Side-chain recognition between a minibinder and a fucolectin-like protein

The target was a fucolectin-like protein from Anura.

Target sequence: MMGHFLASLLFLGALGTTLVDSYCVEKGKNMAPEGKPSQISTYHSYGKAHHAIDGNRDGVFRMQSCILTRSEKSPWWRVDLLEPRTIGAVVVTNRNDCCWDRLKGAEVRVGNDHMNENPVCGTITEAEPGLVTRLCCPGMVGRFVSIVVPDSDDLLNFCEVEIYPEGTEKKCV

Starting minibinder sequence: NKREVALSFFKAHLPDITKSAAKDLQYIVMDIKPDTPERRKQFDELIEKIKKMKTKEEKIAEFKKFLDKLEQ

Predicted structure:
Amino acid sequence: MMGHFLASLLFLGALGTTLVDSYCVEKGKNMAPEGKPSQISTYHSYGKAHHAIDGNRDGVFRMQSCILTRSEKSPWWRVDLLEPRTIGAVVVTNRNDCCWDRLKGAEVRVGNDHMNENPVCGTITEAEPGLVTRLCCPGMVGRFVSIVVPDSDDLLNFCEVEIYPEGTEKKCV
Amino acid sequence: NKREVALSFFKAHLPDITKSAAKDLQYIVMDIKPDTPERRKQFDELIEKIKKMKTKEEKIAEFKKFLDKLEQ
């Protein structure tokens, strides 16, 4: 009995060693504001797609700072950067007033397919109120940056996306 | 104008409200008048009543009555 518990714990410990205490440090000019945003649907005019790239990081939805889709299967938001760009970092600011858990499991995708069938830069695994997720996308080039919540049936909301040409992973300690 | 925001959120929700979408509506309604256990129960009862109605017009009228009572 004891040996089976230890084997399970060793399995979890091995996973922990791949999650180095590090974060992405973005560098360069935020490219998102120059892009053309869209989303699968818009629930209300307060939640239009362009709110994610207008430079307003306020996490309170009624301040018109966030996007909000209708309830959709695998809901998505996308920005067209108008030409392929080197994408080094993507920074996503979550909603702070309600419903922040909707972002959990969202994939940030980078590529040239306008139907969002693009390689995954990273997954938003934590969805706390107002949490800022910083993802490094080393070696990725794409015209489209999208946020997709696969295999879900819900609304999508968040308040800002920033897209930088450079991103460097740094250790916290 | 908080009333107008709440009404437009409700209309965008039609014809059928999901449990997740009701959270947004409830939060918006709370901006008109602070939540209490009694108001939360009244909101839940409203949502269940509206689900049983046949037309968008009936649902809108019922939500407007709720807002009128809330704003007293």
């Amino acid at each position: 009995m004891m040996g089976h518990f230890l084997a399970s714990l060793l399995f979890l410990g091995a996973l922990g060693t791949t999650l180095v205490d590090s974060y992405c440090v973005e560098k360069g000019k935020n490219m998102a504001p120059e892009g053309k945003p869209s989303q699968i649907s818009t629930y209300h005019s307060y939640g239009k797609a362009h709110h994610a790239i207008d430079g307003n990081r306020d996490g309170v939805f009624r301040m018109q700072s966030c996007i909000l889709t209708r309830s959709e299967k695998s809901p998505w938001w996308r920005v067209d950067l108008l030409e392929p760009r080197t994408i080094g970092a993507v920074v996503v600011t979550n909603r702070n007033d309600c419903c922040w858990d909707r972002l959990k499991g969202a994939e940030v995708r980078v590529g040239n397919d306008h139907m969002n069938e693009n390689p995954v830069c990273g997954t938003i695994t934590e969805a706390e109120p107002g949490l800022v997720t910083r993802l490094c996308c080393p070696g990725m080039v794409g015209r489209f940056v999208s946020i997709v919540v696969p295999d879900s049936d819900d609304l999508l909301n968040f308040c800002e996306v920033e897209i930088y040409p450079e991103g460097t992973e740094k250790k916290c300690v | 104008n908080k009333r107008e925001v709440a009404l437009s959120f409700f209309k965008a929700h039609l014809p059928d409200i999901t449990k997740s979408a009701a959270k947004d509506l409830q939060y918006i309604v709370m901006d008109i008048k602070p939540d209490t256990p009694e108001r939360r129960k009244q909101f839940d009862e409203l949502i269940e009543k509206i689900k049983k109605m046949k037309t968008k017009e009936e649902k809108i009228a019922e939500f407007k009555k709720f807002l009128d009572k809330l704003e007293q």

All structures and binding effects described here are computational predictions rather than observations.

The first design carried F9M and H13F in the binder's first helix. Phe9 had packed against the target's Tyr43, His44, Phe61 and Leu68, with a backbone hydrogen bond to Tyr43, while His13 had packed against and hydrogen-bonded to Tyr43. Relative to the starting sequence, the pair raised predicted affinity, and this design became the current lead. Met9 lay against the target's His44 and Phe61, and Phe13 against Tyr43, without the earlier hydrogen bonds. A flexible methionine may have fitted this aromatic patch more comfortably, though either mutation could have supplied the gain.

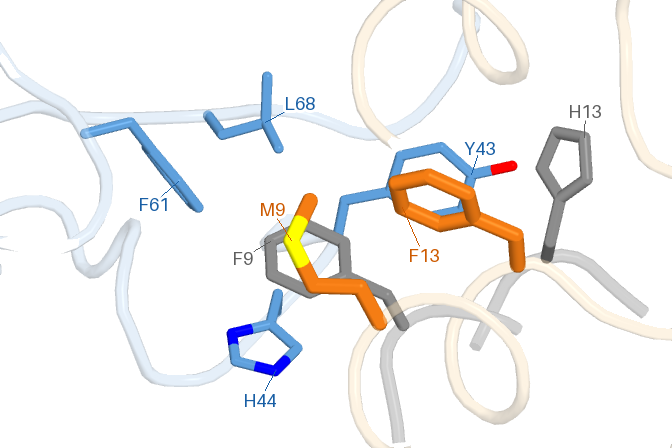
F9M and H13F beside the target's Tyr43, His44, Phe61 and Leu68, with old side chains gray, new ones orange and target residues blue. These views use one predicted model apiece and draw its polar contacts as dashes; only those that persist from model to model count as bonds in the text.

V5I and D31L came next. Val5, in the first helix, had rested on the target's Tyr46, and Asp31, in the second, had formed a salt bridge with the target's Arg62. Placed in the current lead, the mutations shifted predicted binding favorably and were kept. Ile5 still met Tyr46, and Leu31 lay against Arg62. The salt bridge was evidently dispensable in this combination, perhaps because the larger isoleucine covered more of the tyrosine ring.

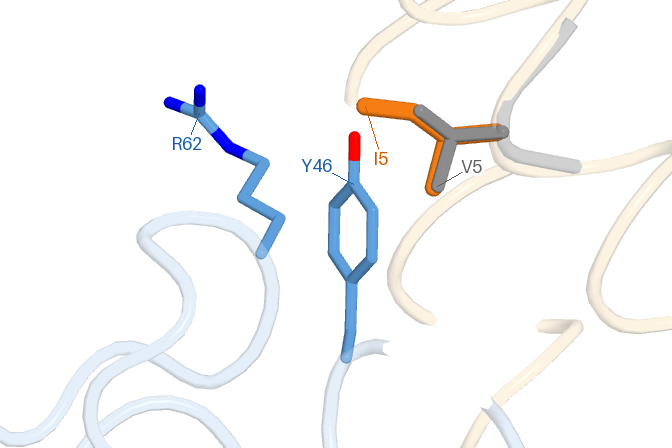
V5I with the target's Tyr46 and Arg62.

P15K and P34G replaced binder prolines in the first helix and a loop, neither of which had a stable contact with the target. After these mutations, predicted affinity was higher, and both were carried forward. Lys15 sat near the target's Arg70, a pairing of like charges, and Gly34 made no lasting contact. The binder's Ala12 now packed on the target's Tyr43, Phe13 traded packing for a backbone hydrogen bond to that tyrosine, and Asp16 bonded to the backbone of the target's Ser71. Removing proline's constraints may have let the chain settle differently.

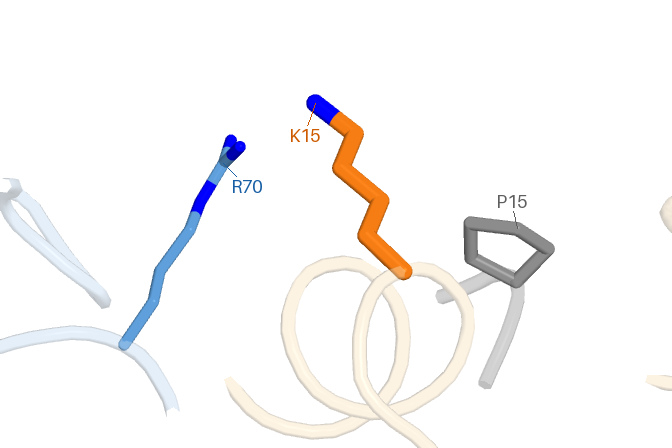
P15K with the target's Arg70.

M9H and D24Y altered both helices. Met9 had by now packed against the target's Tyr43, His44 and Phe61, and Asp24 had formed salt bridges with the target's Arg95 and Arg102. With the current lead as the baseline, the pair sharply lowered predicted affinity and was discarded. No reliable bound arrangement emerged. Tyrosine could not supply the negative charge that matched the arginines, and histidine was more polar than methionine, so either change might have been responsible.

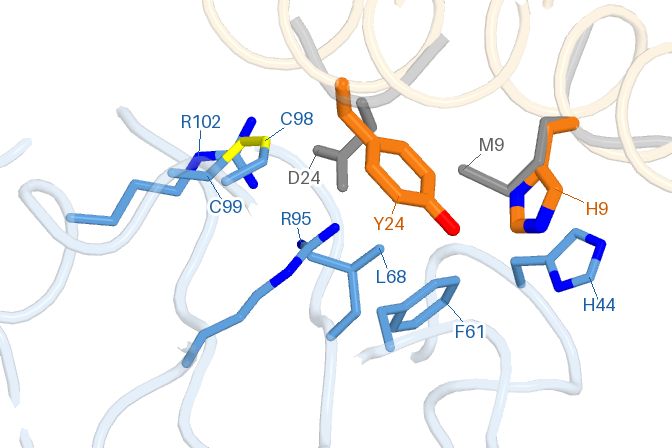
D24Y and M9H laid onto the earlier design's pose, with target residues including His44, Phe61, Arg95 and Arg102.

The next design combined M9T with D16N. Met9 had occupied the same aromatic patch, while the binder's loop residue Asp16 had touched the target's Tyr43 and Ser71 and bonded to the Ser71 backbone. In the current lead, these mutations shifted predicted binding unfavorably and were dropped. Thr9 reached Tyr43 and His44 but not Phe61, and Asn16 only grazed Ser71. The binder's Ser8 also lost its hydrogen bond to the target's His44. Shorter reach and a looser loop probably outweighed the contacts gained along the second helix.

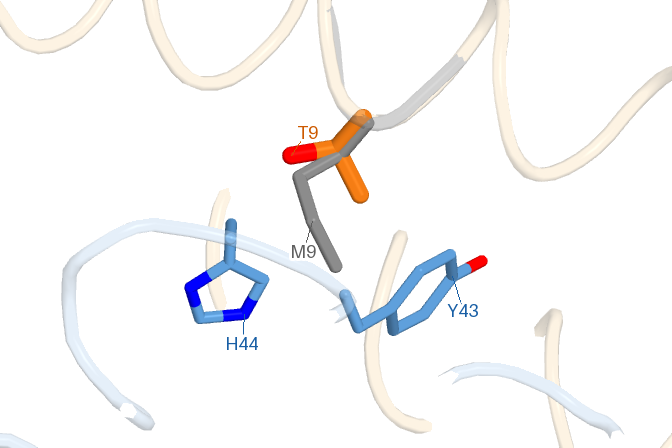
M9T with the target's Tyr43 and His44, the old binder laid onto the new pose.

T18G and S20D lay where the binder's loop entered the second helix. Thr18 had brushed the target's Ser71 and Leu155, and Ser20 had hydrogen-bonded to the target's Arg102 and Asp154. After the change, predicted affinity was much lower, and the current lead stood. Gly18 made no stable contact. Asp20 formed a salt bridge with Arg102 but also brought its charge close to Asp154. A neutral hydroxyl seemed better suited to a site between opposite charges, although glycine may also have loosened the loop.

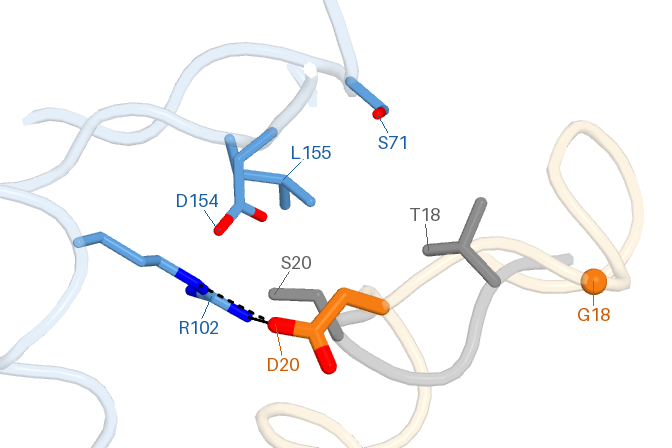
S20D and T18G with the target's Ser71, Arg102, Asp154 and Leu155.

I28Q changed a second-helix residue that had only skimmed the target's Arg62. Against the current lead, it raised predicted affinity and was adopted. Gln28 lightly touched the target's Phe61 and Arg62, and the binder's Lys15 gained a backbone hydrogen bond to the target's Arg70. Such light contact did not fully explain the gain, but a polar side chain may have suited this charged edge better than a hydrophobic one.

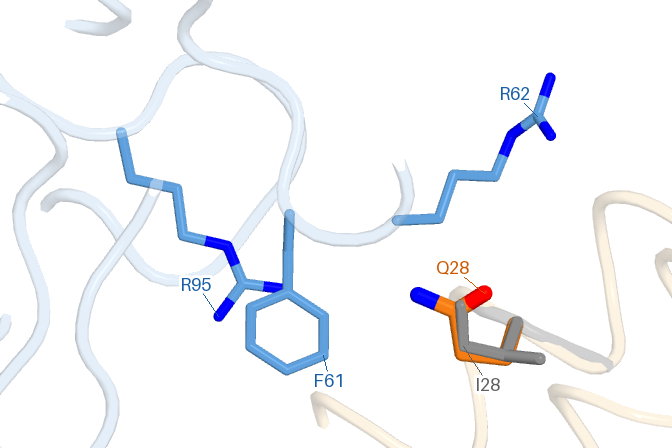
I28Q with the target's Phe61, Arg62 and Arg95.

S8A and Q28A introduced an alanine into each helix. Ser8 had hydrogen-bonded to the target's His44, and Gln28 had made its light contacts with Phe61 and Arg62. Placed in the current lead, the pair shifted predicted binding very unfavorably and was not kept. Ala8 scarcely reached His44, Ala28 had no steady partner, and the binder's Lys15 lost its bond to the target's Arg70. The missing serine hydroxyl was a plausible cause, though its effect could not be separated from that of losing glutamine.

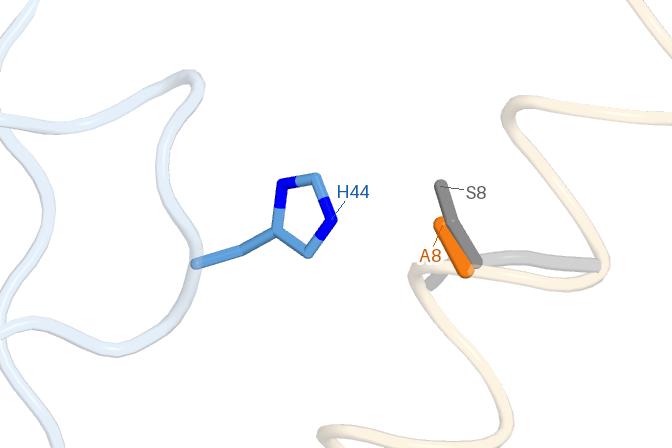
S8A with the target's His44.

F13E and K15F fell late in the first helix, where Phe13 and Lys15 had made backbone hydrogen bonds to the target's Tyr43 and Arg70, respectively. After these mutations, predicted affinity was far lower, and both were set aside. Glu13 packed against Tyr43 and formed a salt bridge with Arg70, while Phe15 found no stable contact. The binder's Asp16 lost its hold on the target's Tyr43 and Ser71. The new charge pair apparently did not compensate for the rearrangement around it.

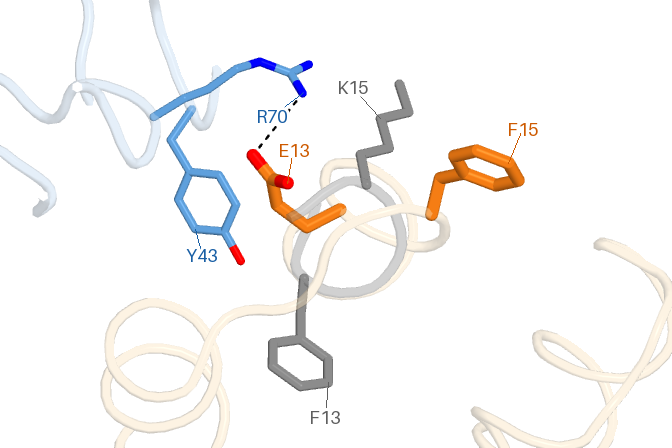
F13E and K15F with the target's Tyr43 and Arg70.

I5R and L31F were then tested. Ile5 had packed on the target's Tyr46, and Leu31 had by this stage only marginal contact with the target's Arg62. Compared with the current lead, the pair lowered predicted affinity and was rejected. Arg5 retained Tyr46 and extended to Arg62, which Phe31 also packed against. Repulsion between the binder's new arginine and the target's was a likely cost, though the bulkier phenylalanine may have contributed.

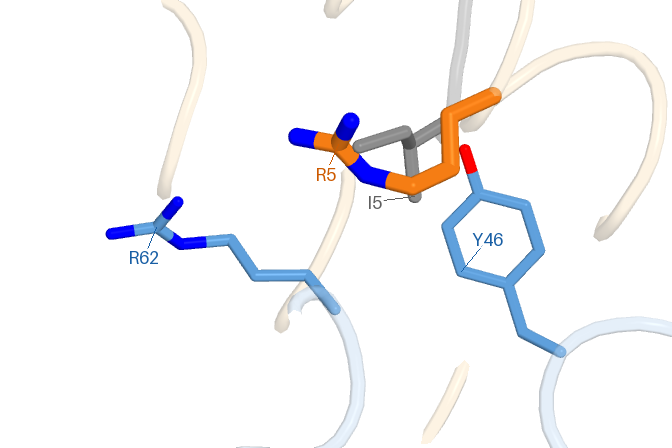
I5R with the target's Tyr46 and Arg62.

A12I and K15R enlarged first-helix side chains. Ala12 had rested against the target's Tyr43, and the Lys15 backbone had bonded to the target's Arg70. In the current lead, these mutations shifted predicted binding strongly for the worse and were abandoned. Ile12 touched both Tyr43 and the target's His44, while Arg15 lay near the like-charged Arg70 without the hydrogen bond. The binder's Phe13 and Asp16 lost contacts too, suggesting that added bulk had displaced this stretch of the chain.

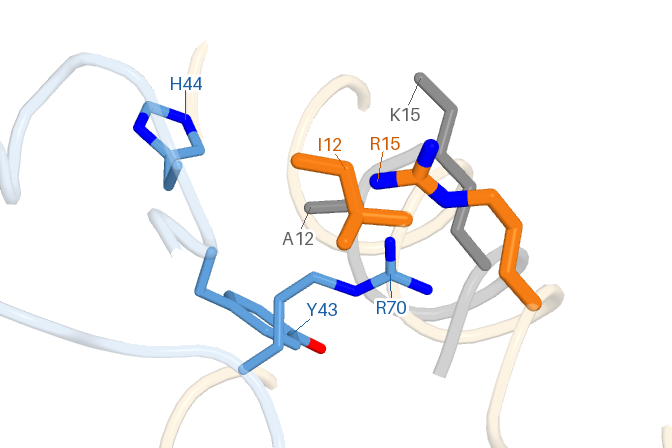
A12I and K15R with the target's Tyr43, His44 and Arg70.

S8E and D16E placed glutamates in the first helix and the following loop. Ser8 had bonded to the target's His44, and Asp16 had packed on the target's Tyr43 and hydrogen-bonded to Ser71. After the substitutions, predicted affinity was much lower, so the current lead was unchanged. Glu8 still bonded to His44, and Glu16 kept the bond to the Ser71 backbone while forming a salt bridge with the target's Arg70. The binder's Lys15 lost its bond to that arginine. These contacts did not readily explain so large a decline, although the longer side chains may have fitted poorly.

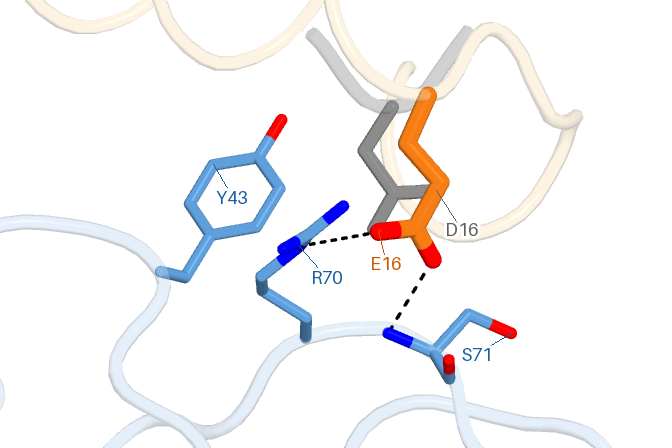
D16E with the target's Tyr43, Arg70 and Ser71.

I5L and Y27R again involved both helices. Ile5 had lain on the target's Tyr46, and Tyr27 on the target's Asp97 and Cys98. With the current lead as the baseline, the pair raised predicted affinity and was carried forward. Leu5 reached the target's Arg62 as well as Tyr46, and Arg27 packed where the tyrosine had. The binder's Ala21 and Asp24 gained contacts with the target's Tyr43, while Phe13 and Asp16 gave theirs up. Leucine's uncharged reach or a positive charge near Asp97 could have helped, although Arg27 showed no salt bridge.

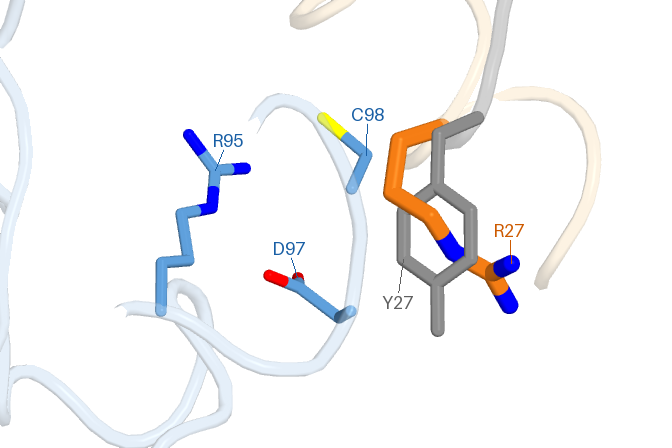
Y27R with the target's Arg95, Asp97 and Cys98.

Q28D replaced the binder glutamine that now brushed the target's Phe61, Arg62, Arg95 and Asp97. Placed in the current lead, it left predicted binding about where it was and was not adopted. Asp28 made no stable contact, and the backbone hydrogen bond to the target's Tyr43 passed from the binder's Ala21 back to Phe13. Glutamine's light contacts therefore seemed to contribute little by themselves.

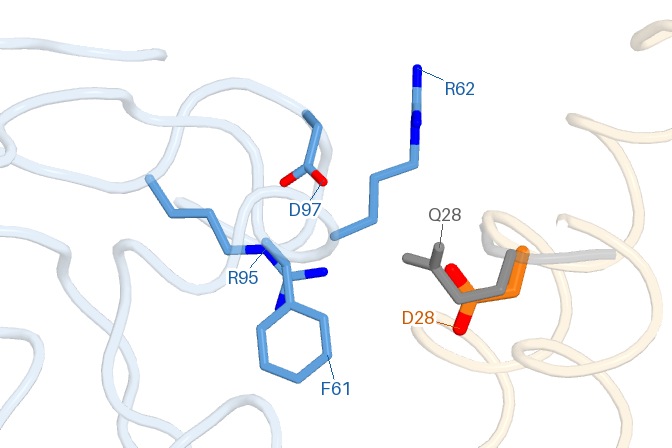
Q28D with the target's Phe61, Arg62, Arg95 and Asp97.

S8P and R27E followed. The binder's Ser8 had bonded to the target's His44, and Arg27 had packed on the target's Asp97 and Cys98. After these mutations, predicted affinity was far lower, and neither was retained. The variant had no dependable bound pose. Proline removed the hydroxyl and could have distorted the first helix, while glutamate would have placed a negative charge near Asp97. Either might have disrupted the interface.

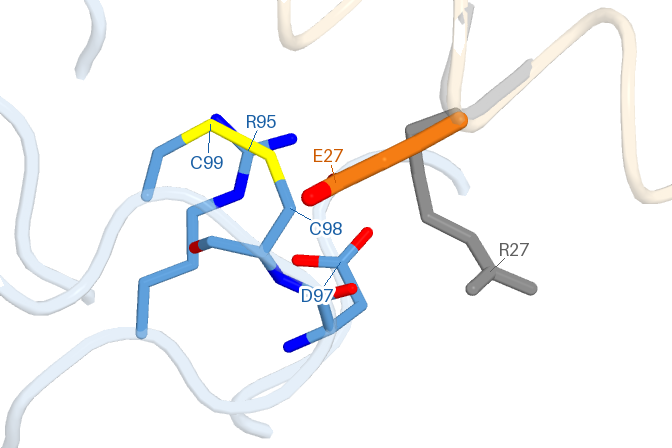
R27E laid onto the earlier design's pose, with the target's Arg95, Asp97, Cys98 and Cys99.

K15Q was paired with L31M. The binder's Lys15 had lain against the target's like-charged Arg70, and Leu31 had only just reached the target's Arg62. Relative to the current lead, the pair kept predicted affinity near baseline and was not taken up. Gln15 hydrogen-bonded to Arg70 and Met31 packed on Arg62, but the binder's Ala21 and Asp24 lost their contacts with the target's Tyr43. The local gains may have been offset by those losses.

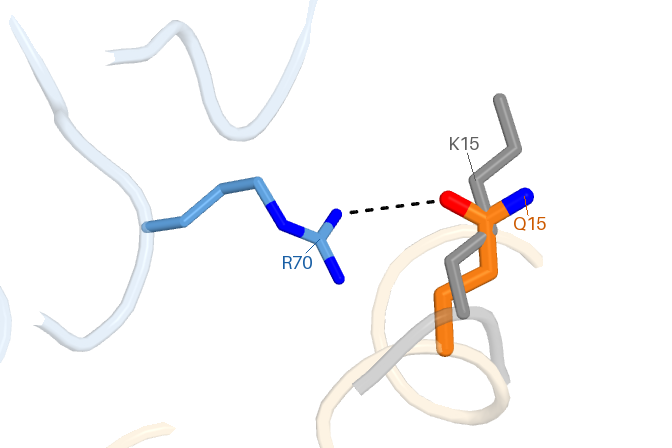
K15Q with the target's Arg70.

Q28E added a negative charge where the binder's Gln28 had skimmed the target's Phe61, Arg62, Arg95 and Asp97. In the current lead, it left predicted binding essentially unchanged and was not kept. Glu28 formed a salt bridge with Arg62 but also approached Asp97, so attraction and repulsion may have roughly cancelled.

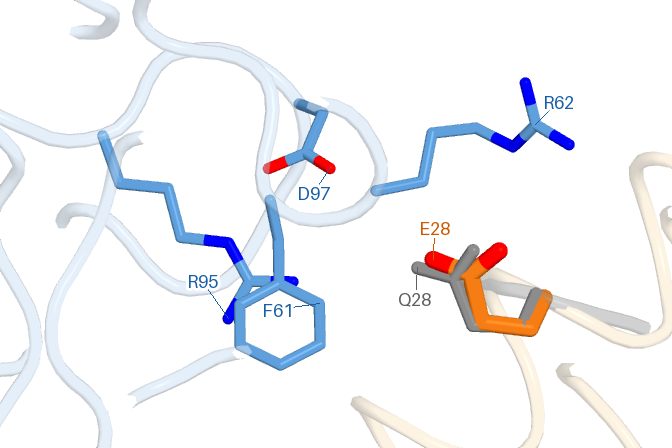
Q28E with the target's Phe61, Arg62, Arg95 and Asp97.

The best design overall was the one that introduced I5L and Y27R. It differed from the start by V5L, F9M, H13F, P15K, Y27R, I28Q, D31L and P34G, had a confidently modelled interface, and was predicted to bind far better.

Final minibinder sequence: NKRELALSMFKAFLKDITKSAAKDLQRQVMLIKGDTPERRKQFDELIEKIKKMKTKEEKIAEFKKFLDKLEQ

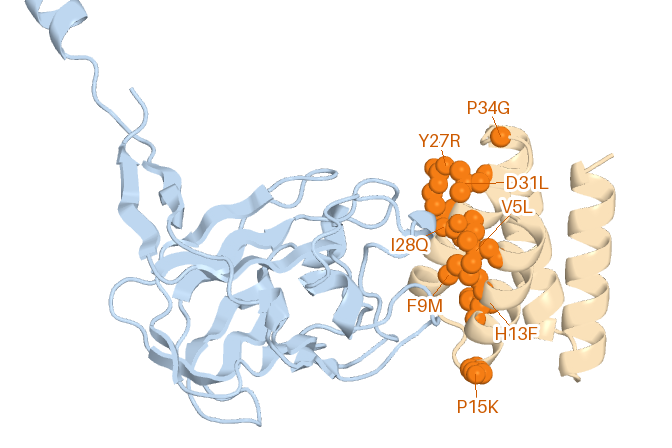
The final complex, with the target pale blue, the binder pale orange and side chains that differ from the start as orange spheres.

The predictions favored a first helix that fitted the target's aromatic residues closely: leucine at binder position 5 against Tyr46, serine at 8 bonded to His44, methionine at 9 across Tyr43, His44 and Phe61, and a small alanine at 12 against Tyr43. On the second helix, they favored a neutral serine at 20 between the target's Arg102 and Asp154, alanine at 21 against Tyr43 and Leu155, aspartate at 24 paired with Arg95 and Arg102, and arginine at 27 over Asp97 and Cys98. At binder position 28, glutamine was preferred to isoleucine, and acidic residues served about equally well.

The modelled results argued against arginine at binder position 5, replacing Ser8, Asp16 or Asp24, polar residues at 9, extra bulk at 12, and negative charge at 20 or 27. Those warnings came from paired mutations, so the blame on any single position remained an inference. New salt bridges to the target's Arg62, Arg70 or Arg102 never accompanied a predicted gain, which suggested that fit and neighboring charges mattered more than adding an ion pair.